Student: The target is the archaeal UPF0201 protein AUI97_03905. What is its site like?

Tutor: It is a surface of strands and adjoining loops, rich in glutamates and dotted with histidines and hydrophobic side chains.

Student: Here is the target sequence: MSFLVHSETEVRPTEDPEKVKKAVTNILRGEVEVQRVDEWSGKVIIEGKNEPSLERFRMILQRDRIRAAARSVLRRSVEGNRIVFYLNKQAAYAGHISFSAPEGESPLGPIHVIVETEDPDRLIGWLAGQREERRGE

And the starting binder, a nanobody: EVQLLESGGGEVQPGGSLRLSCAASGFIFSHNIMSWYRQAPGKQREWVSHILIKNLTLYAESVKGRFTISRDNAKNTLYLQMSSLRAEDTAVYYCARLVVPPPGVPDVWGQGTLVTVKP

In silico complex, binder last:
């Protein structure tokens, strides 16, 4: 299954960049880059390809028994060939997944995740299980 | 001022090759996801390829194996190497910058360069 993951997470002036990087890498796997946005703030970028990039994300959904809830959020997050969603940064630092709004839920901002895929339904099924299917739907 | 300028389009025989370039200015090129799109006559614009900040690439199924996206951050230039061209590849090709996030869609477009594959 071919897909790309791109994630951006703000590093506020009051935050430790290494802790923000830890929050991101607790959930996602890939190549990490820390960018300076201005004198006092930064951004953590992580980019990955295919299943290895989301295996930890997938394992956490199963471990914490939140696959059905995540599937619902992810399906509502599809925009054409992209899945766009947001994670609570503090939950991620603790090794948990909590989906958040794009803005306004946390003073430190969310982890922004974009998954580029030509088959969002197949990818979501791999991440969070298939919707229960009945013959004849 | 943010600008994208495509070049390298032209006429080519089936099975031929072309290399498109997109010169970027007015922003930090290396910090942005870049994309190619195309629009055939009478059709809607369609996605062709993405290149991410760490140079990971993804292709539309219709061009996979024939097209290669790349970039040179030192020259602020995005490329599309096209090979094994077919008549259905005839289109205006657009360079685009992807805003991430939100809204996670192209926010800057070039004016386009025409590629014509002769029948």
């Amino acid at each position: 299954m071919s897909f790309l993951v791109h994630s951006e997470t703000e590093v506020r002036p009051t935050e430790d960049p290494e802790k923000v990087k830890k929050a991101v890498t607790n959930i996602l796997r890939g190549e990490v880059e820390v960018q300076r946005v201005d004198e006092w703030s930064g951004k953590v970028i992580i980019e990955g390809k295919n299943e290895p990039s989301l295996e930890r994300f997938r394992m956490i959904l199963q471990r914490d028994r939140i696959r059905a809830a995540a599937r619902s959020v992810l399906r509502r997050s599809v925009e054409g060939n992209r899945i766009v969603f947001y994670l609570n940064k503090q939950a991620a630092y603790a090794g948990h997944i909590s989906f958040s709004a794009p803005e306004g839920e946390s003073p430190l901002g969310p982890i922004h995740v974009i998954v580029e895929t030509e088959d969002p339904d197949r990818l979501i099924g791999w991440l969070a299980g298939q919707r229960e299917e009945r013959r004849g739907e | 001022e943010v600008q994208l300028l495509e070049s390298g389009g032209g006429e080519v025989q089936p099975g031929g090759s072309l290399r498109l370039s997109c010169a970027a200015s007015g922003f930090i090129f290396s910090h942005n996801i870049m994309s190619w799109y195309r629009q055939a006559p009478g059709k809607q614009r369609e996605w062709v390829s993405h290149i991410l900040i760490k140079n990971l690439t993804l292709y539309a199924e219709s061009v996979k194996g024939r097209f290669t996206i790349s970039r040179d951050n030192a020259k602020n230039t995005l490329y599309l190497q096209m090979s094994s061209l077919r008549a259905e590849d005839t289109a205006v090709y657009y360079c685009a910058r992807l805003v991430v996030p939100p809204p996670g869609v192209p926010d800057v477009w070039g004016q386009g360069t025409l590629v014509t594959v002769k029948p």

Tutor: Numbering is sequential along each chain, without an antibody scheme. All structures and outcomes here are computed, and none is confirmed by experiment.

Student: What does H31R do in the binder's CDR1?

Tutor: It ranks higher and becomes the baseline. Arg31 keeps histidine's contact with target Gln35 and adds a hydrogen bond to the backbone of target Arg36, probably through its longer reach.

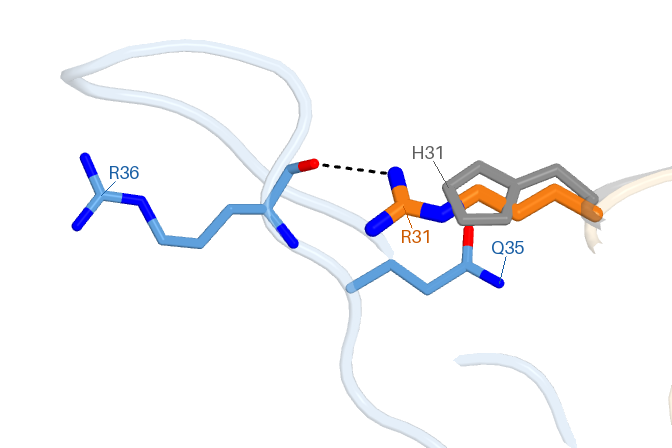
H31R beside target Gln35 and Arg36, with the old side chain gray, the new one orange and target residues blue. Throughout, dashed lines are the polar contacts of just the one model drawn; the description keeps to bonds found in a majority of the models.

Student: And K54R, in CDR2?

Tutor: It scores below the baseline. Lys54 forms a salt bridge with target Glu33, and arginine adds another with Glu31. However, binder Arg31 loses its contacts, which may outweigh that gain.

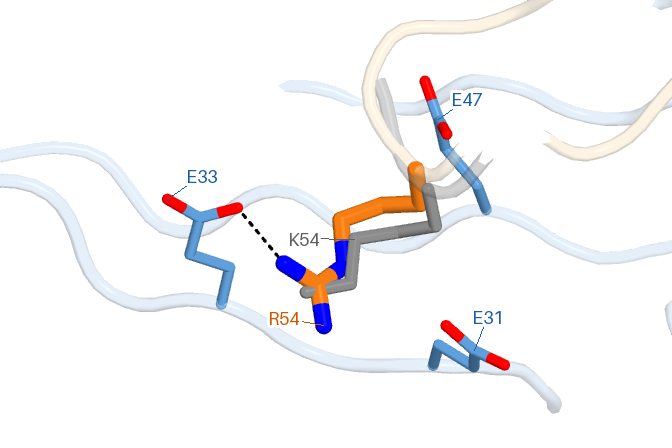
K54R with target Glu31, Glu33 and Glu47.

Student: How does P102F fare in CDR3?

Tutor: The calculation strongly disfavors it. Binder Pro102 rests against target Tyr86 and His112, whereas the variant has no reliable placement. The loop may need proline's compact, rigid ring.

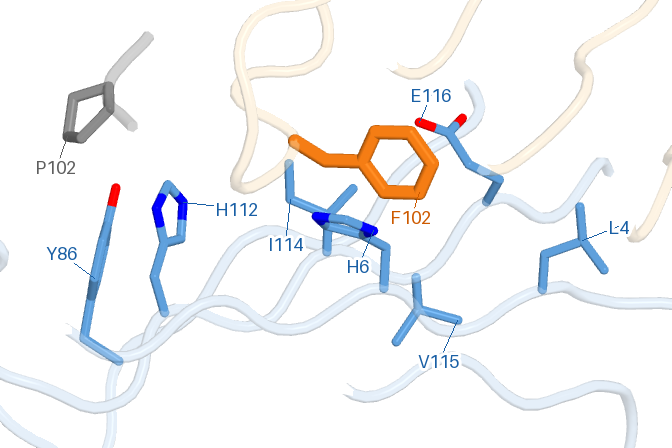
P102F overlaid on the earlier pose, near target Tyr86 and His112.

Student: What about K54S?

Tutor: It ranks far lower. Lys54 lies against target Glu31 and Glu47 while pairing with Glu33. Short, neutral serine presumably cannot replace this, and the binder's position becomes uncertain.

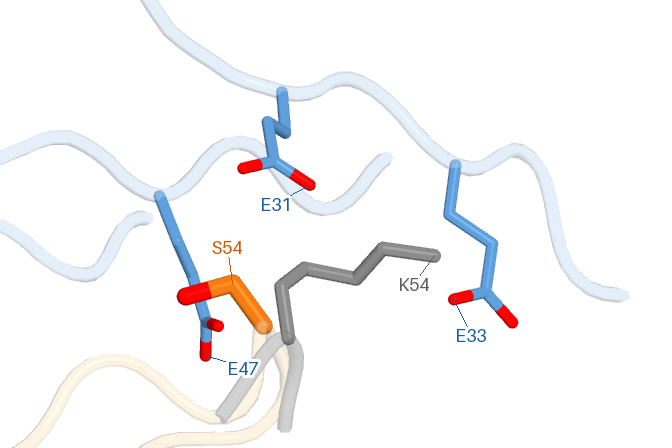
K54S overlaid on the earlier pose, with target Glu31, Glu33 and Glu47.

Student: And L56D, in the same loop?

Tutor: It is predicted to be very damaging. Leu56 covers target Glu47 and Gly48, so aspartate would plausibly meet charge repulsion. No dependable complex emerges.

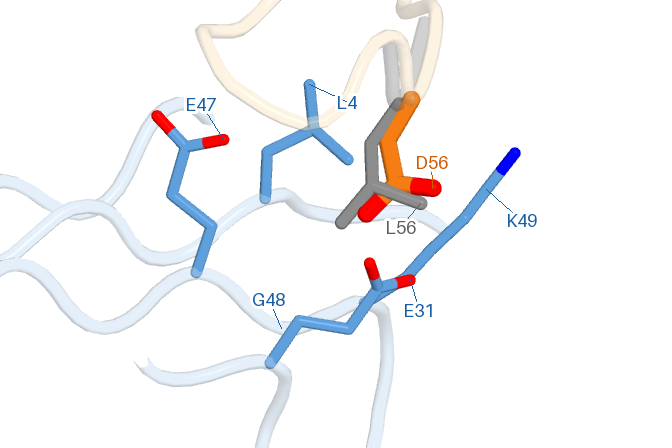
L56D overlaid on the earlier pose, near target Glu47 and Gly48.

Student: What happens with L58K?

Tutor: It scores far below the baseline. Leu58 nestles against target Ser2, Phe3, Leu4 and Glu116. With lysine the binder is not confidently placed, suggesting that hydrophobic packing matters here despite the nearby acid.

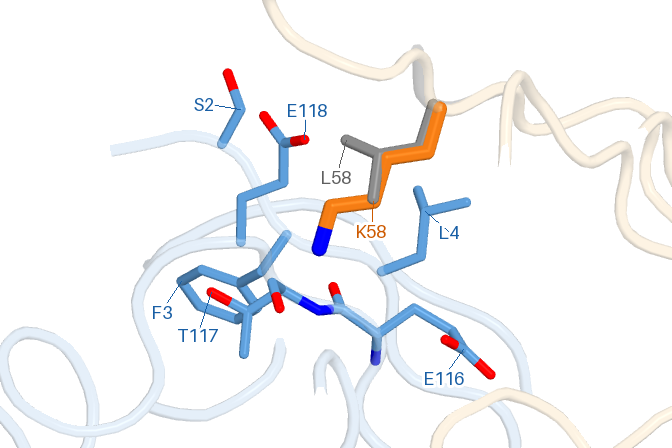
L58K overlaid on the earlier pose, with target Ser2, Phe3, Leu4 and Glu116.

Student: What does R31S do?

Tutor: It is strongly disfavored. Serine is probably too short to keep arginine's contacts with target Gln35 and Arg36, and the prediction settles on no clear arrangement.

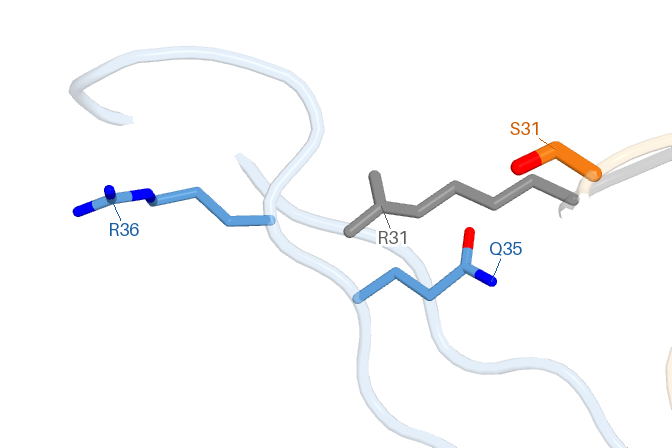
R31S beside target Gln35 and Arg36.

Student: And K54I?

Tutor: This variant ranks far lower, with its docking unresolved. Isoleucine offers hydrocarbon but no salt bridge to target Glu33. Since serine fares similarly and arginine costs less, positive charge seems important.

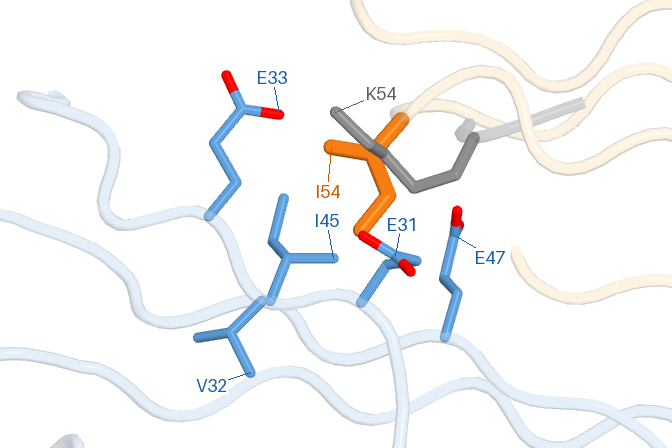
K54I with target Glu31, Glu33 and Glu47.

Student: How about R31E?

Tutor: It scores far below the baseline and leaves the pose uncertain. Glutamate reverses the charge, and its side chain cannot donate arginine's hydrogen bond to target Arg36. It may also suit this acidic surface poorly.

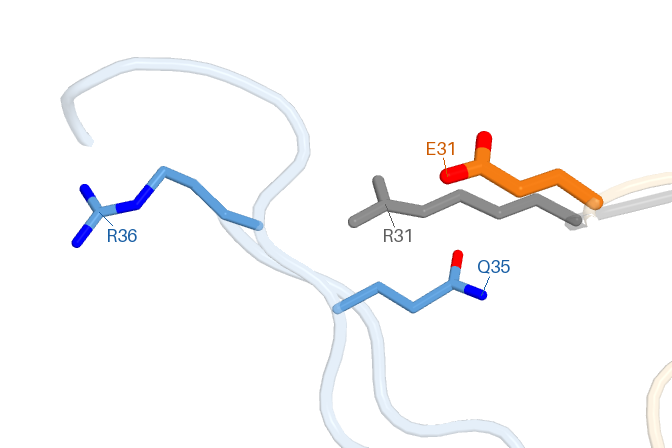
R31E beside target Gln35 and Arg36.

Student: What of L52N, in CDR2?

Tutor: The mutation is predicted to be highly damaging. Leu52 sits against target Leu4 and Glu47. Polar asparagine likely forfeits that packing, though there is no trustworthy pose to inspect.

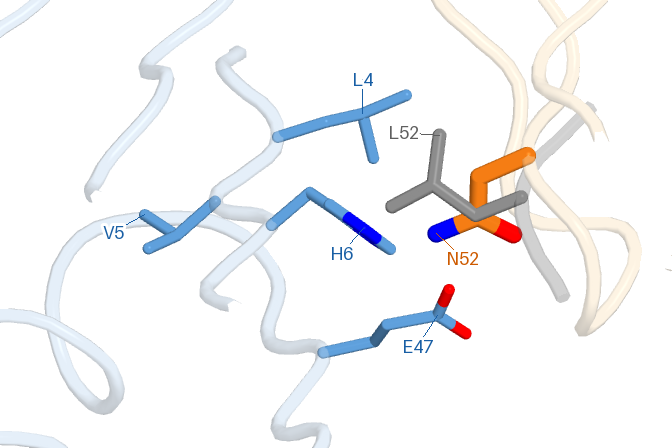
L52N near target Leu4 and Glu47.

Student: And P102M?

Tutor: It ranks lower, so the baseline still carries only H31R. Flexible methionine gives up proline's contacts with target Tyr86 and His112 and finds no lasting replacement.

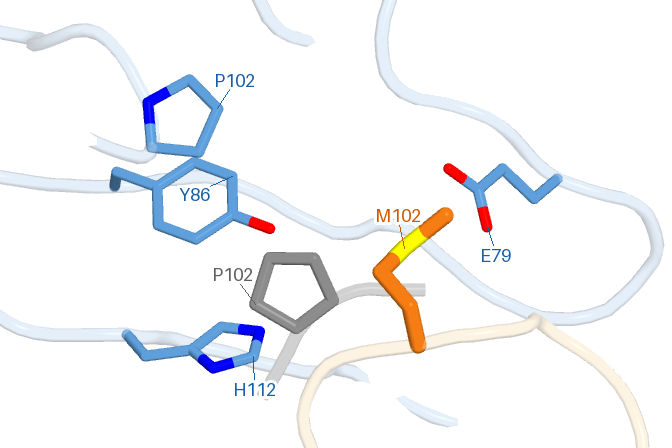
P102M near target Tyr86 and His112.

Student: What does P103N do next door?

Tutor: It is strongly favored and joins the baseline. Pro103 only grazes target Glu79, while Asn103 also brushes Arg82, Val84 and Ile114. Binder Pro102 gains a backbone hydrogen bond with target Tyr86. Such faint side-chain contacts explain little, so removing proline may instead help the loop settle.

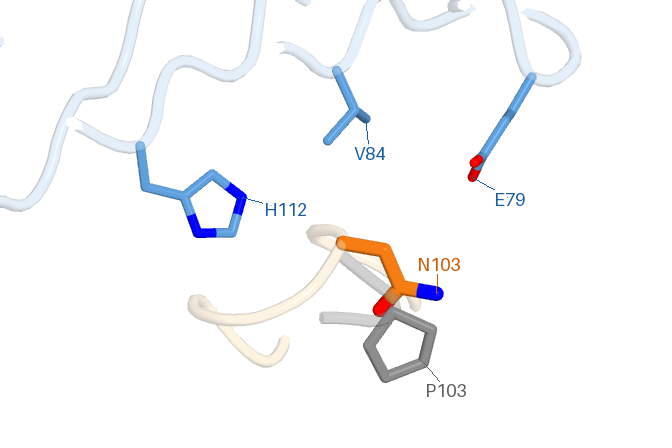
P103N with target Glu79, Val84 and His112.

Student: And P106K, further along CDR3?

Tutor: It ranks far higher and is carried forward too. Pro106 hardly reaches target Arg82, and Lys106 has no stable partner. Elsewhere, binder Val100 gains contact with target His112, Asn103 meets the target's Pro102, and Gly104 forms a backbone hydrogen bond with target Tyr86. Binder Lys64 and Pro102 lose their hydrogen bonds to target Ser2 and Tyr86, and Val100 leaves target His6. The benefit looks indirect, perhaps from loop rearrangement or added positive charge.

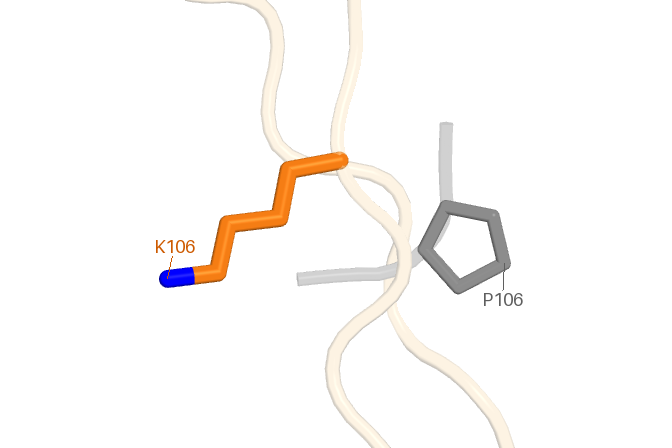
P106K with the old binder overlaid on the new pose and no target residue close enough to draw.

Student: How does T57W fare in CDR2?

Tutor: It scores far below the baseline. The backbone hydrogen bond with target Lys49 survives, and binder Pro101 gains one with target Tyr86. But binder Arg31, Leu58 and Val100 lose contact with target Arg36, Glu116 and Glu8, respectively. The bulky ring may shift the whole binder.

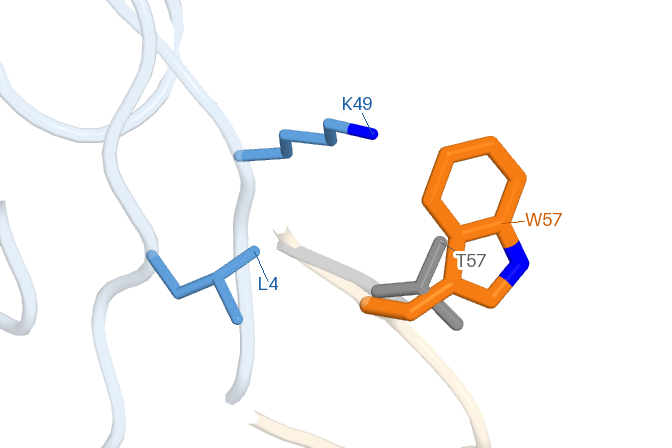
T57W near target Leu4 and Lys49.

Student: What about V100D, in CDR3?

Tutor: The calculation strongly disfavors it. Val100 fits against target Glu8, His112 and Ile114, whereas aspartate keeps only His112, adding a hydrogen bond there. Binder Lys64 regains target Ser2, but Arg31, Asn103 and Gly104 lose their links to target Arg36, Pro102 and Tyr86. A carboxylate probably sits badly between an acid and a hydrophobic side chain.

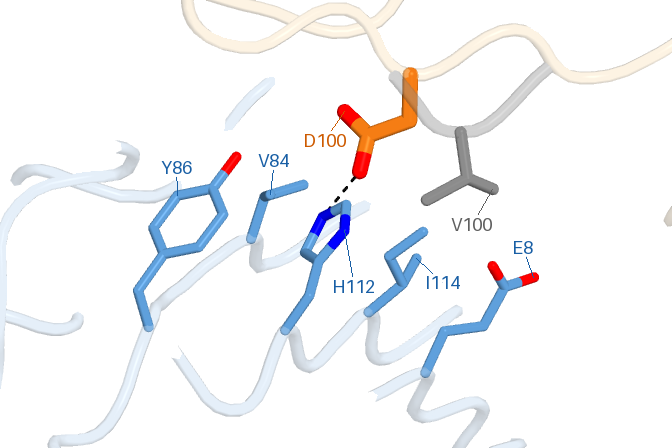
V100D with target Glu8, His112 and Ile114.

Student: And P102N?

Tutor: It ranks far lower. In this baseline the binder's proline only skims target Tyr86, Pro102, Glu103 and His112. Asparagine meets His112 more firmly, yet those same links from binder Arg31, Asn103 and Gly104 disappear. As with phenylalanine and methionine, a change in loop shape is a plausible cause.

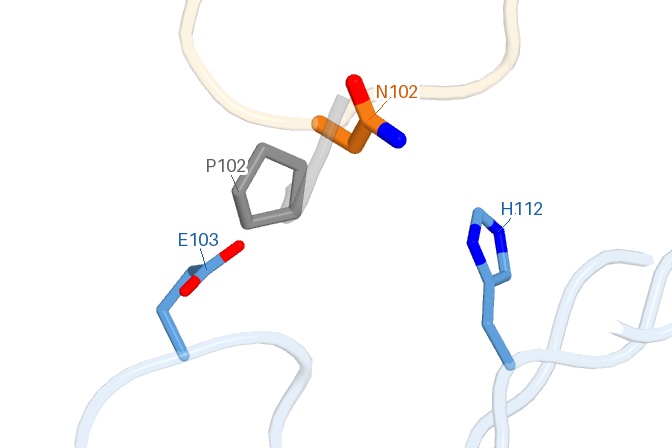
P102N beside target Glu103 and His112.

Student: What does L58K do on this baseline?

Tutor: Again it is predicted to be very damaging. Leucine's packing around target Phe3 and Leu4 gives way to an uncertain pose, so the altered CDR3 does not appear to compensate.

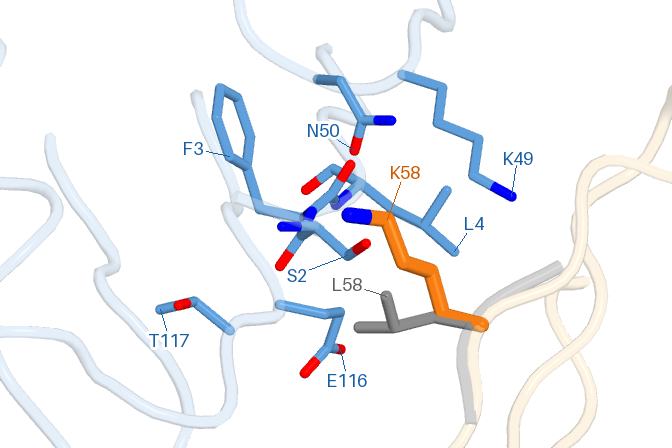
L58K overlaid on the earlier pose, near target Ser2, Phe3, Leu4 and Glu116.

Student: Which design is best overall?

Tutor: H31R/P103N/P106K, which ranks far above the start and has a confidently predicted interface: EVQLLESGGGEVQPGGSLRLSCAASGFIFSRNIMSWYRQAPGKQREWVSHILIKNLTLYAESVKGRFTISRDNAKNTLYLQMSSLRAEDTAVYYCARLVVPPNGVKDVWGQGTLVTVKP

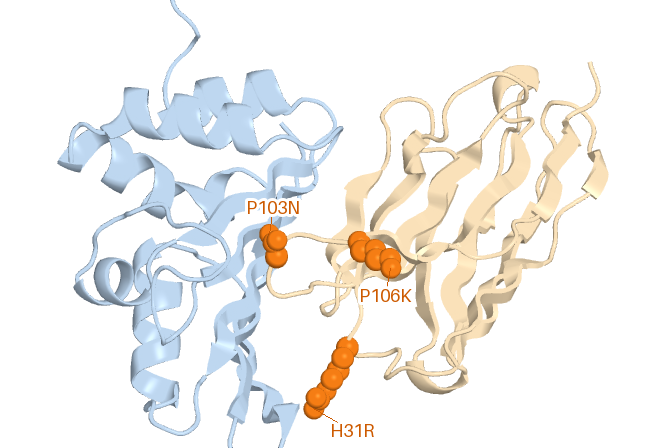
The final complex, with the target pale blue, the binder pale orange and the H31R/P103N/P106K side chains as orange spheres.

Student: So what does this target want from a binder?

Tutor: The predictions favor a long hydrogen-bond donor, Arg31, facing the target backbone at Arg36, and a positive charge at 54, preferably lysine, facing target Glu33. They favor hydrophobic side chains at binder Leu52, Leu56, Leu58 and Val100.

In CDR3 they favor keeping Pro102 while replacing the prolines at 103 and 106 with asparagine and lysine, probably for loop shape. That loop brings Gly104 to target Tyr86 and His112, Val105 to target Val84 and Ile114, and Asp107 into a salt bridge with target Arg82, though no variant probes those positions.

They argue against polar or charged replacements for those leucines, acids at 31 or 100, serine at 31, neutral residues at 54 and tryptophan's bulk at 57.